User: The target is the signal transduction histidine kinase subgroup 3 dimerisation and phosphoacceptor domain-containing protein from Duganella.

Target sequence: MLLLSGCLVLACLLRARRRHRRQLARMAERERAALILQDTLLQNLQGLILRFQGVSHRLPEDSAEHATIEAILDQADEVLADARDRMLTLRGAPGDDGPRPPNRA

Starting binder: PSLKERFQAAFRELYGAYESGALSAKEYLIKLRPFLIELLKVAKEPADALSIKSAIEQIESLLREGAADSESGRKLIMYSAYFVESFIRVKLP

Here is the predicted structure of the unmutated complex.
Amino acid sequence: MLLLSGCLVLACLLRARRRHRRQLARMAERERAALILQDTLLQNLQGLILRFQGVSHRLPEDSAEHATIEAILDQADEVLADARDRMLTLRGAPGDDGPRPPNRA
Amino acid sequence: PSLKERFQAAFRELYGAYESGALSAKEYLIKLRPFLIELLKVAKEPADALSIKSAIEQIESLLREGAADSESGRKLIMYSAYFVESFIRVKLP
């Protein structure tokens, strides 16, 4: 009687512990998927910025269109740098850096 | 080593040489152009191919004009480095 009750209690505790571990794994996987999505969105945005720099390069430097695109690119660079810093903080992996940007003007 | 790892190592070496001053902006762009041509061969998405082609065209224009050390040259180097690093990390197997 006591051995059966002890086995049932142990089985319940082990089942509860397995459920908790599975919940933690699912939460970690959702967090990982969100970071991958953010990283993919940032990569796609960097491609668009590179293409807009190409347009800016072809414009007359004294045009209003050039000044407007350059202002947008300057703001995009600040937003991307902030987003990159926040992603590095979330990953907890300082020092695994890609190429460093030149000083911002 | 994987395709991603090979491209990462090659780009890290190239950009590191530029950052350290071992390569001038002009020398860096001369070497970056063939690297981007190889990278273009492995780009599967049209948007990425367009971005790589845009970088190649800007390099050719800068070298033709002798403007590698210009503001446009500096910005191209910066924006292309951001793009290349993230593209290799995110899109290559």

Expert: Every structure and outcome here is a computational prediction, and none comes from a laboratory measurement.

User: What does M78R, in the binder's fourth helix, do?

Expert: It is predicted to be harmless, with no real gain. M78 lies against the target's P102, whereas arginine forms a salt bridge with the target's D77. The exchange seems roughly even, and the starting design remains the baseline.

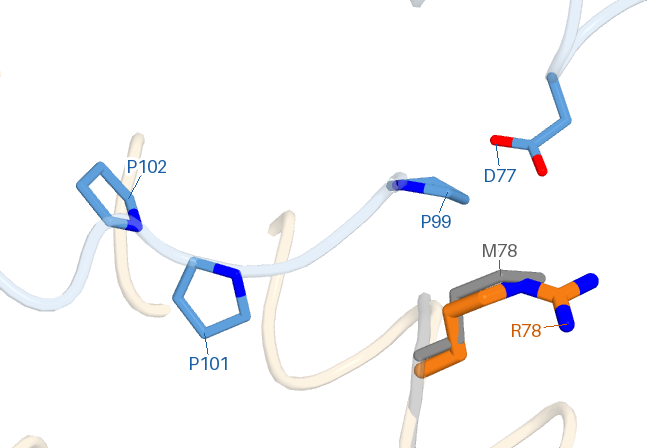
M78R is shown near the target's D77 and P102, with the old side chain gray, the new one orange and target residues blue. These views use one predicted model apiece and draw its polar contacts as dashes; the text goes by what most predictions agree on, which may be fewer bonds.

User: What about F87P, further along that helix?

Expert: This is predicted to destabilize the complex severely. Both residues only graze the target's Q43, but binder V90 loses its packing on the target's T40 and Q43, and binder K91 loses its hydrogen bond to Q43. Proline cannot donate a backbone hydrogen bond, so it probably distorts this stretch of helix.

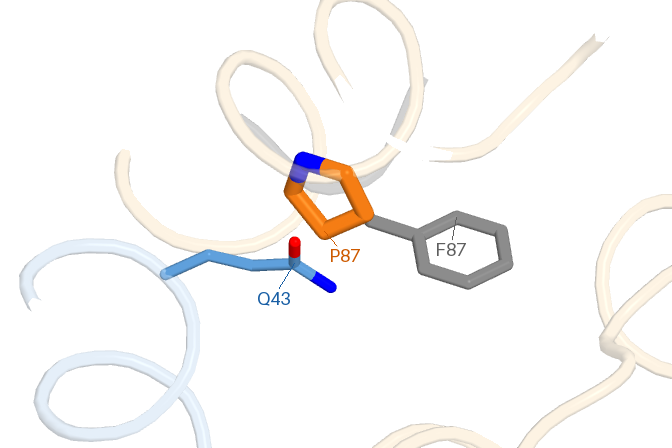
F87P is shown beside the target's Q43.

User: Suppose Y15K, in the first helix, is combined with M78R.

Expert: The pair is predicted to boost binding and becomes the baseline. Y15 rests on the target's P99 and hydrogen-bonds to the backbone of R100, while lysine makes no lasting contact here. R78 again trades the target's P102 for D77, and binder K75 gains a salt bridge with the target's D74. Since M78R alone is neutral, the benefit presumably comes from replacing the tyrosine or from the combination.

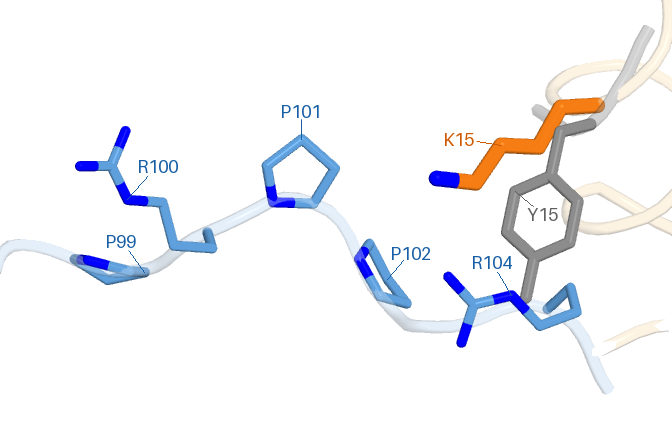
Y15K is shown by the target's loop, including P99 and R100.

User: How does Y79T, in the fourth helix, compare with that baseline?

Expert: It is predicted to be harmless, though no better, so Y79 stays. Tyrosine reaches the target's I49, Q53 and D77. Threonine touches only Q53 but hydrogen-bonds to it, as binder Q58 now does too. These polar contacts may offset the lost packing.

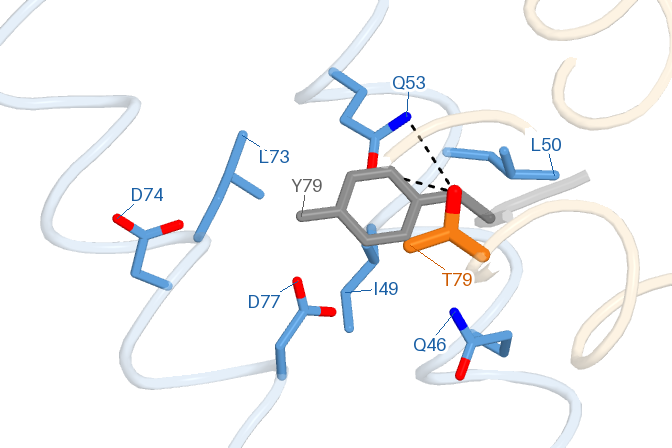
Y79T is shown with the target's I49, Q53 and D77.

User: And Y79L?

Expert: Leucine is computed to be unfavorable. It keeps tyrosine's packing on the target's I49 and Q53 but no longer reaches D77. Unlike threonine, it has no polar group to offer in return, which may explain the difference.

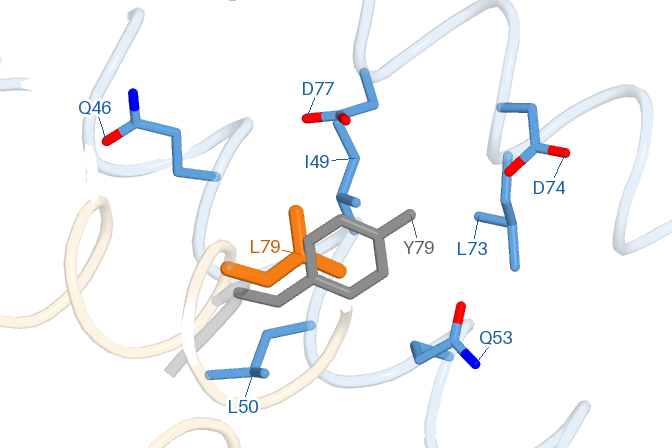
Y79L is shown among the target's I49, Q53 and D77.

User: What happens with Y79W?

Expert: Tryptophan is predicted to diminish binding. It retains tyrosine's partners on the target and adds packing on L73, plus hydrogen bonds to D77 and Q46. However, binder S54 and A55 lose their packing on the target's R51 and L50, respectively. The larger ring may improve its own contacts at the expense of the third helix's fit.

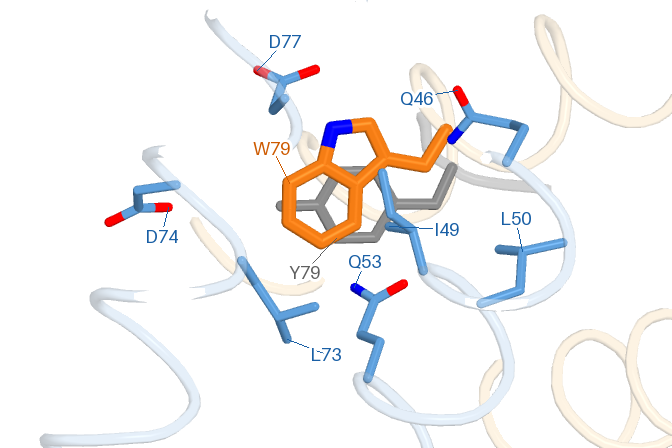
Y79W is shown with the target's Q46, I49, Q53, L73 and D77.

User: How do E65Y in the third helix and S80V in the fourth fare together?

Expert: They are predicted to be harmful. E65 skims the target's H57, and tyrosine finds no stable partner. Serine and valine at 80 both just brush the target's L50. These marginal contacts explain little, and neither change can be singled out.

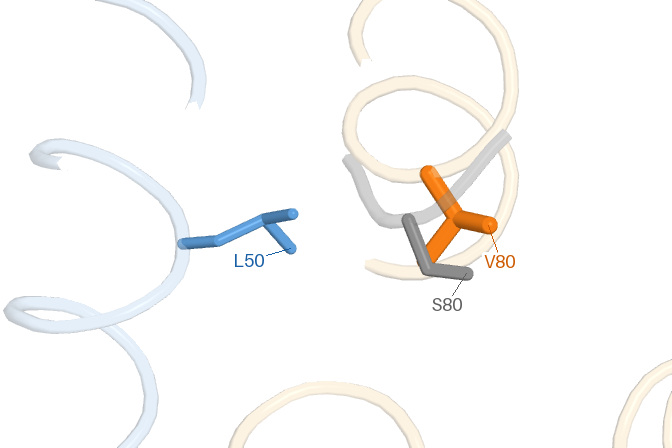
S80V is shown near the target's L50.

User: What does A81P do?

Expert: It is computed to be highly unfavorable. A81 has no persistent target contact in this baseline, and proline scarcely reaches the target's P102. Binder V90 and K91 lose contacts with the target's Q43 and N44, respectively. As at 87, proline probably disrupts the fourth helix.

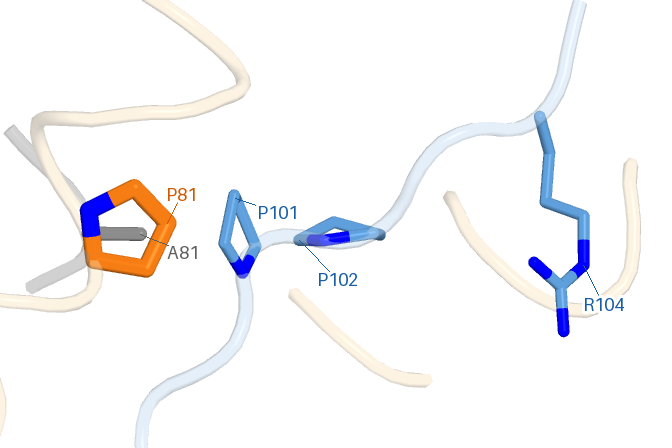
A81P is shown with the target's P101, P102 and R104.

User: What about A55V, in the third helix?

Expert: The change is predicted to diminish binding sharply. Both residues sit against the target's L50, but binder V90 and K91 lose their packing on the target's Q43. Valine is bulkier and less suited to helices, so it may wedge apart a close-fitting surface.

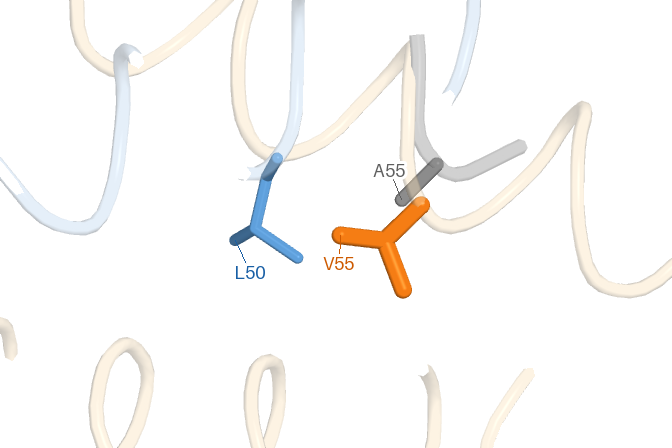
A55V is shown against the target's L50.

User: Does reversing a charge with K15D matter?

Expert: It is predicted to be harmless and brings no advantage, so K15 stays. Neither side chain holds a steady contact with the target, suggesting that the earlier gain does not depend on a positive charge here.

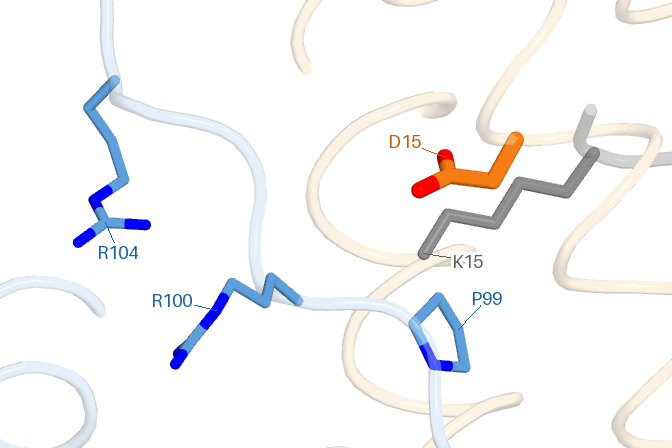
K15D is shown near the target's P99, R100 and R104.

User: How about S80V with R89Y, near the end of the fourth helix?

Expert: This pair is predicted to destabilize the complex. Position 80 still only grazes the target's L50, while tyrosine gives up R89's salt bridge with the target's D39 and hardly touches D39 or R91. Losing that charge pair is a plausible cost, but S80V appears in both unfavorable pairs and could also be responsible.

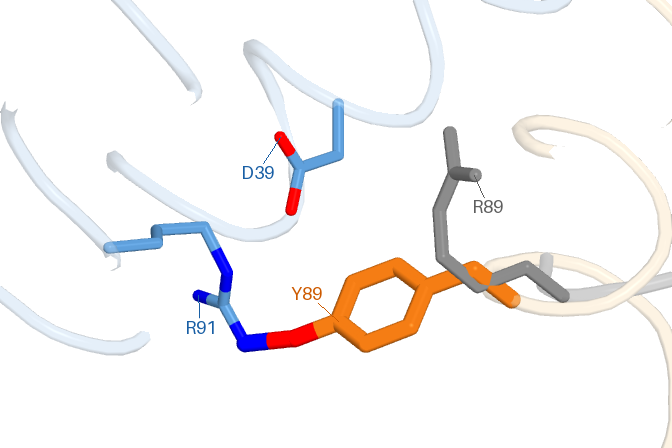
R89Y is shown with the target's D39 and R91.

User: What follows from S86Q?

Expert: It is predicted to be very harmful. S86 nestles against the target's Q43. Glutamine also reaches the target's L42 and Q46 and hydrogen-bonds to the backbone of D39, but binder V90 and K91 both lose hold of Q43. The longer side chain seems to crowd out its neighbors.

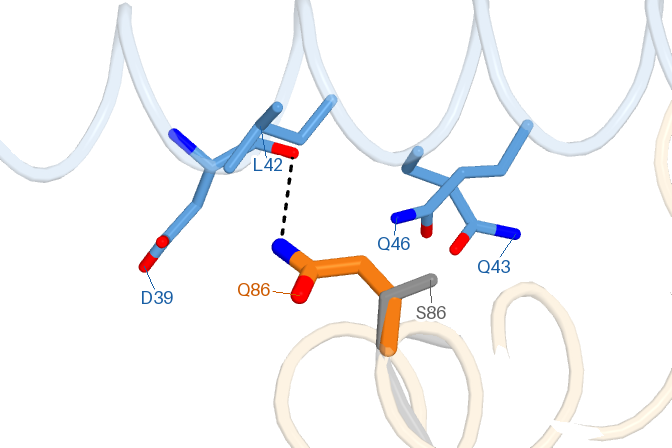
S86Q is shown among the target's D39, L42, Q43 and Q46.

User: And Q58N with S61E, both in the third helix?

Expert: Together they are computed to be neutral, leaving the baseline unchanged. Asparagine preserves Q58's hydrogen bond to the backbone of the target's L50, while its packing shifts from Q53 and G54 to H57. Glutamate replaces S61's hydrogen bond to H57 with packing. This edge of the interface appears to accept different polar arrangements.

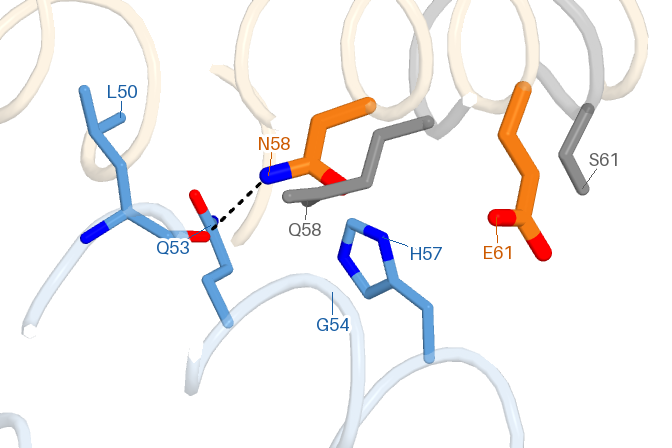
Q58N and S61E are shown with the target's L50, Q53, G54 and H57.

User: What is the effect of F83V, in the fourth helix?

Expert: Valine is predicted to destabilize the complex greatly. F83 covers the target's Q46, G47 and L50. Valine misses G47, and binder S51 loses its hydrogen bond to that residue's backbone. Glycine leaves a hollow on a helix surface, which the phenyl ring probably fills better.

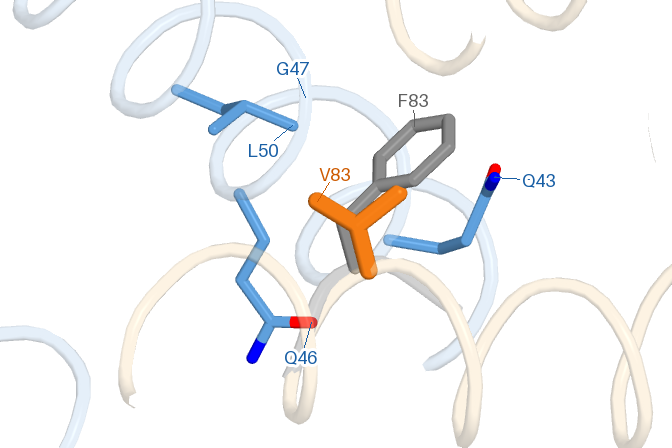
F83V is shown with the target's Q46, G47 and L50.

User: What about I77V, in the same helix?

Expert: It is computed to be unfavorable. Neither residue has a regular target contact, so the interface offers no direct explanation. Removing a methyl group might loosen the binder's own packing.

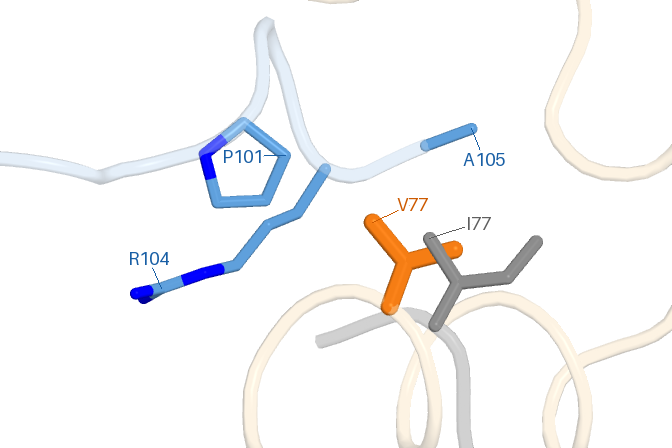
I77V is shown with the target's P101, R104 and A105.

User: How does Y82L fare?

Expert: It is predicted to be helpful and is carried into the baseline. Leucine maintains tyrosine's packing on the target's Q46 and R84 and adds the loop residue D97. Binder Y79 also settles against the target's L50. The smaller nonpolar side chain may fit better between the target's helices and loop.

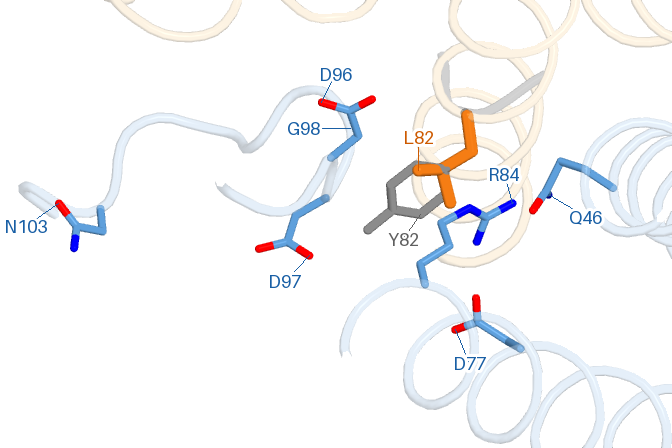
Y82L is shown with the target's Q46, R84 and D97.

User: On that baseline, what do K75S and Y79T do?

Expert: The combination is predicted to diminish binding. Both new residues hydrogen-bond to the target's Q53, but K75's salt bridges with the target's E70 and D74 disappear, along with Y79's packing on I49, L50 and D77. Y79T is neutral on the earlier baseline, which hints at the lost lysine, although this variant does not isolate it.

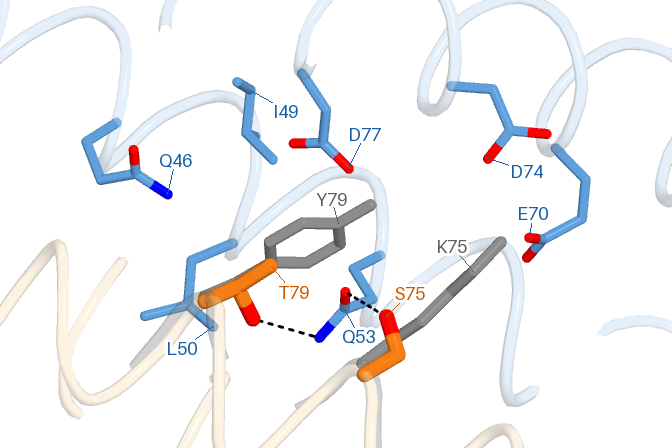
K75S and Y79T are shown with the target's I49, L50, Q53, E70, D74 and D77.

User: And Y79L with A81F?

Expert: These are computed to be strongly unfavorable. Leucine again loses tyrosine's contact with the target's D77. A81 touches the target's P99 in this baseline, whereas phenylalanine finds no steady partner. Y79L is already harmful on the earlier baseline, so A81F may add to the damage, but its share is uncertain.

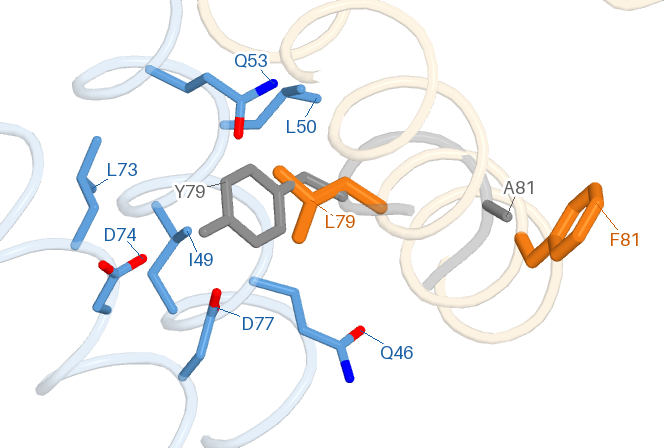
Y79L and A81F are shown with the target's I49, L50, Q53 and D77.

User: Which design is best overall?

Expert: The one carrying Y15K, M78R and Y82L, which is predicted to bind far better than the start. In its confidently modelled interface, binder K15, Y18 and E19 all meet the target's loop around P99.

Final sequence: PSLKERFQAAFRELKGAYESGALSAKEYLIKLRPFLIELLKVAKEPADALSIKSAIEQIESLLREGAADSESGRKLIRYSALFVESFIRVKLP

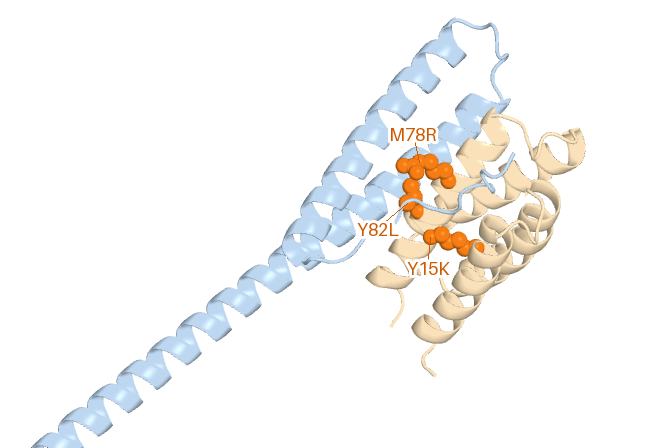
The whole final complex is shown with the target pale blue, the binder pale orange and the side chains that differ from the start as orange spheres.

User: What does this target want from a binder?

Expert: The predictions favor third and fourth helices that fit closely along the target's Q43 to H57. At the center, the binder does best with a small A55 against the target's L50, an aromatic F83 over G47, and a small S86 that lets V90 and K91 reach Q43. Leucine is preferred to tyrosine at 82, while 79 accepts tyrosine or threonine more readily than leucine or tryptophan.

Around that center, binder K75, R78 and R89 complement the target's acidic E70, D74, D77 and D39, though no single salt bridge is shown to be decisive. Position 15 accepts either charge, and 58 and 61 tolerate the polar pair tried.

The predictions argue against proline within the fourth helix, extra bulk at 55 or 86, and smaller side chains at 77 or 83. Added contacts at one position appear to be a poor bargain when they cost the neighbors their fit.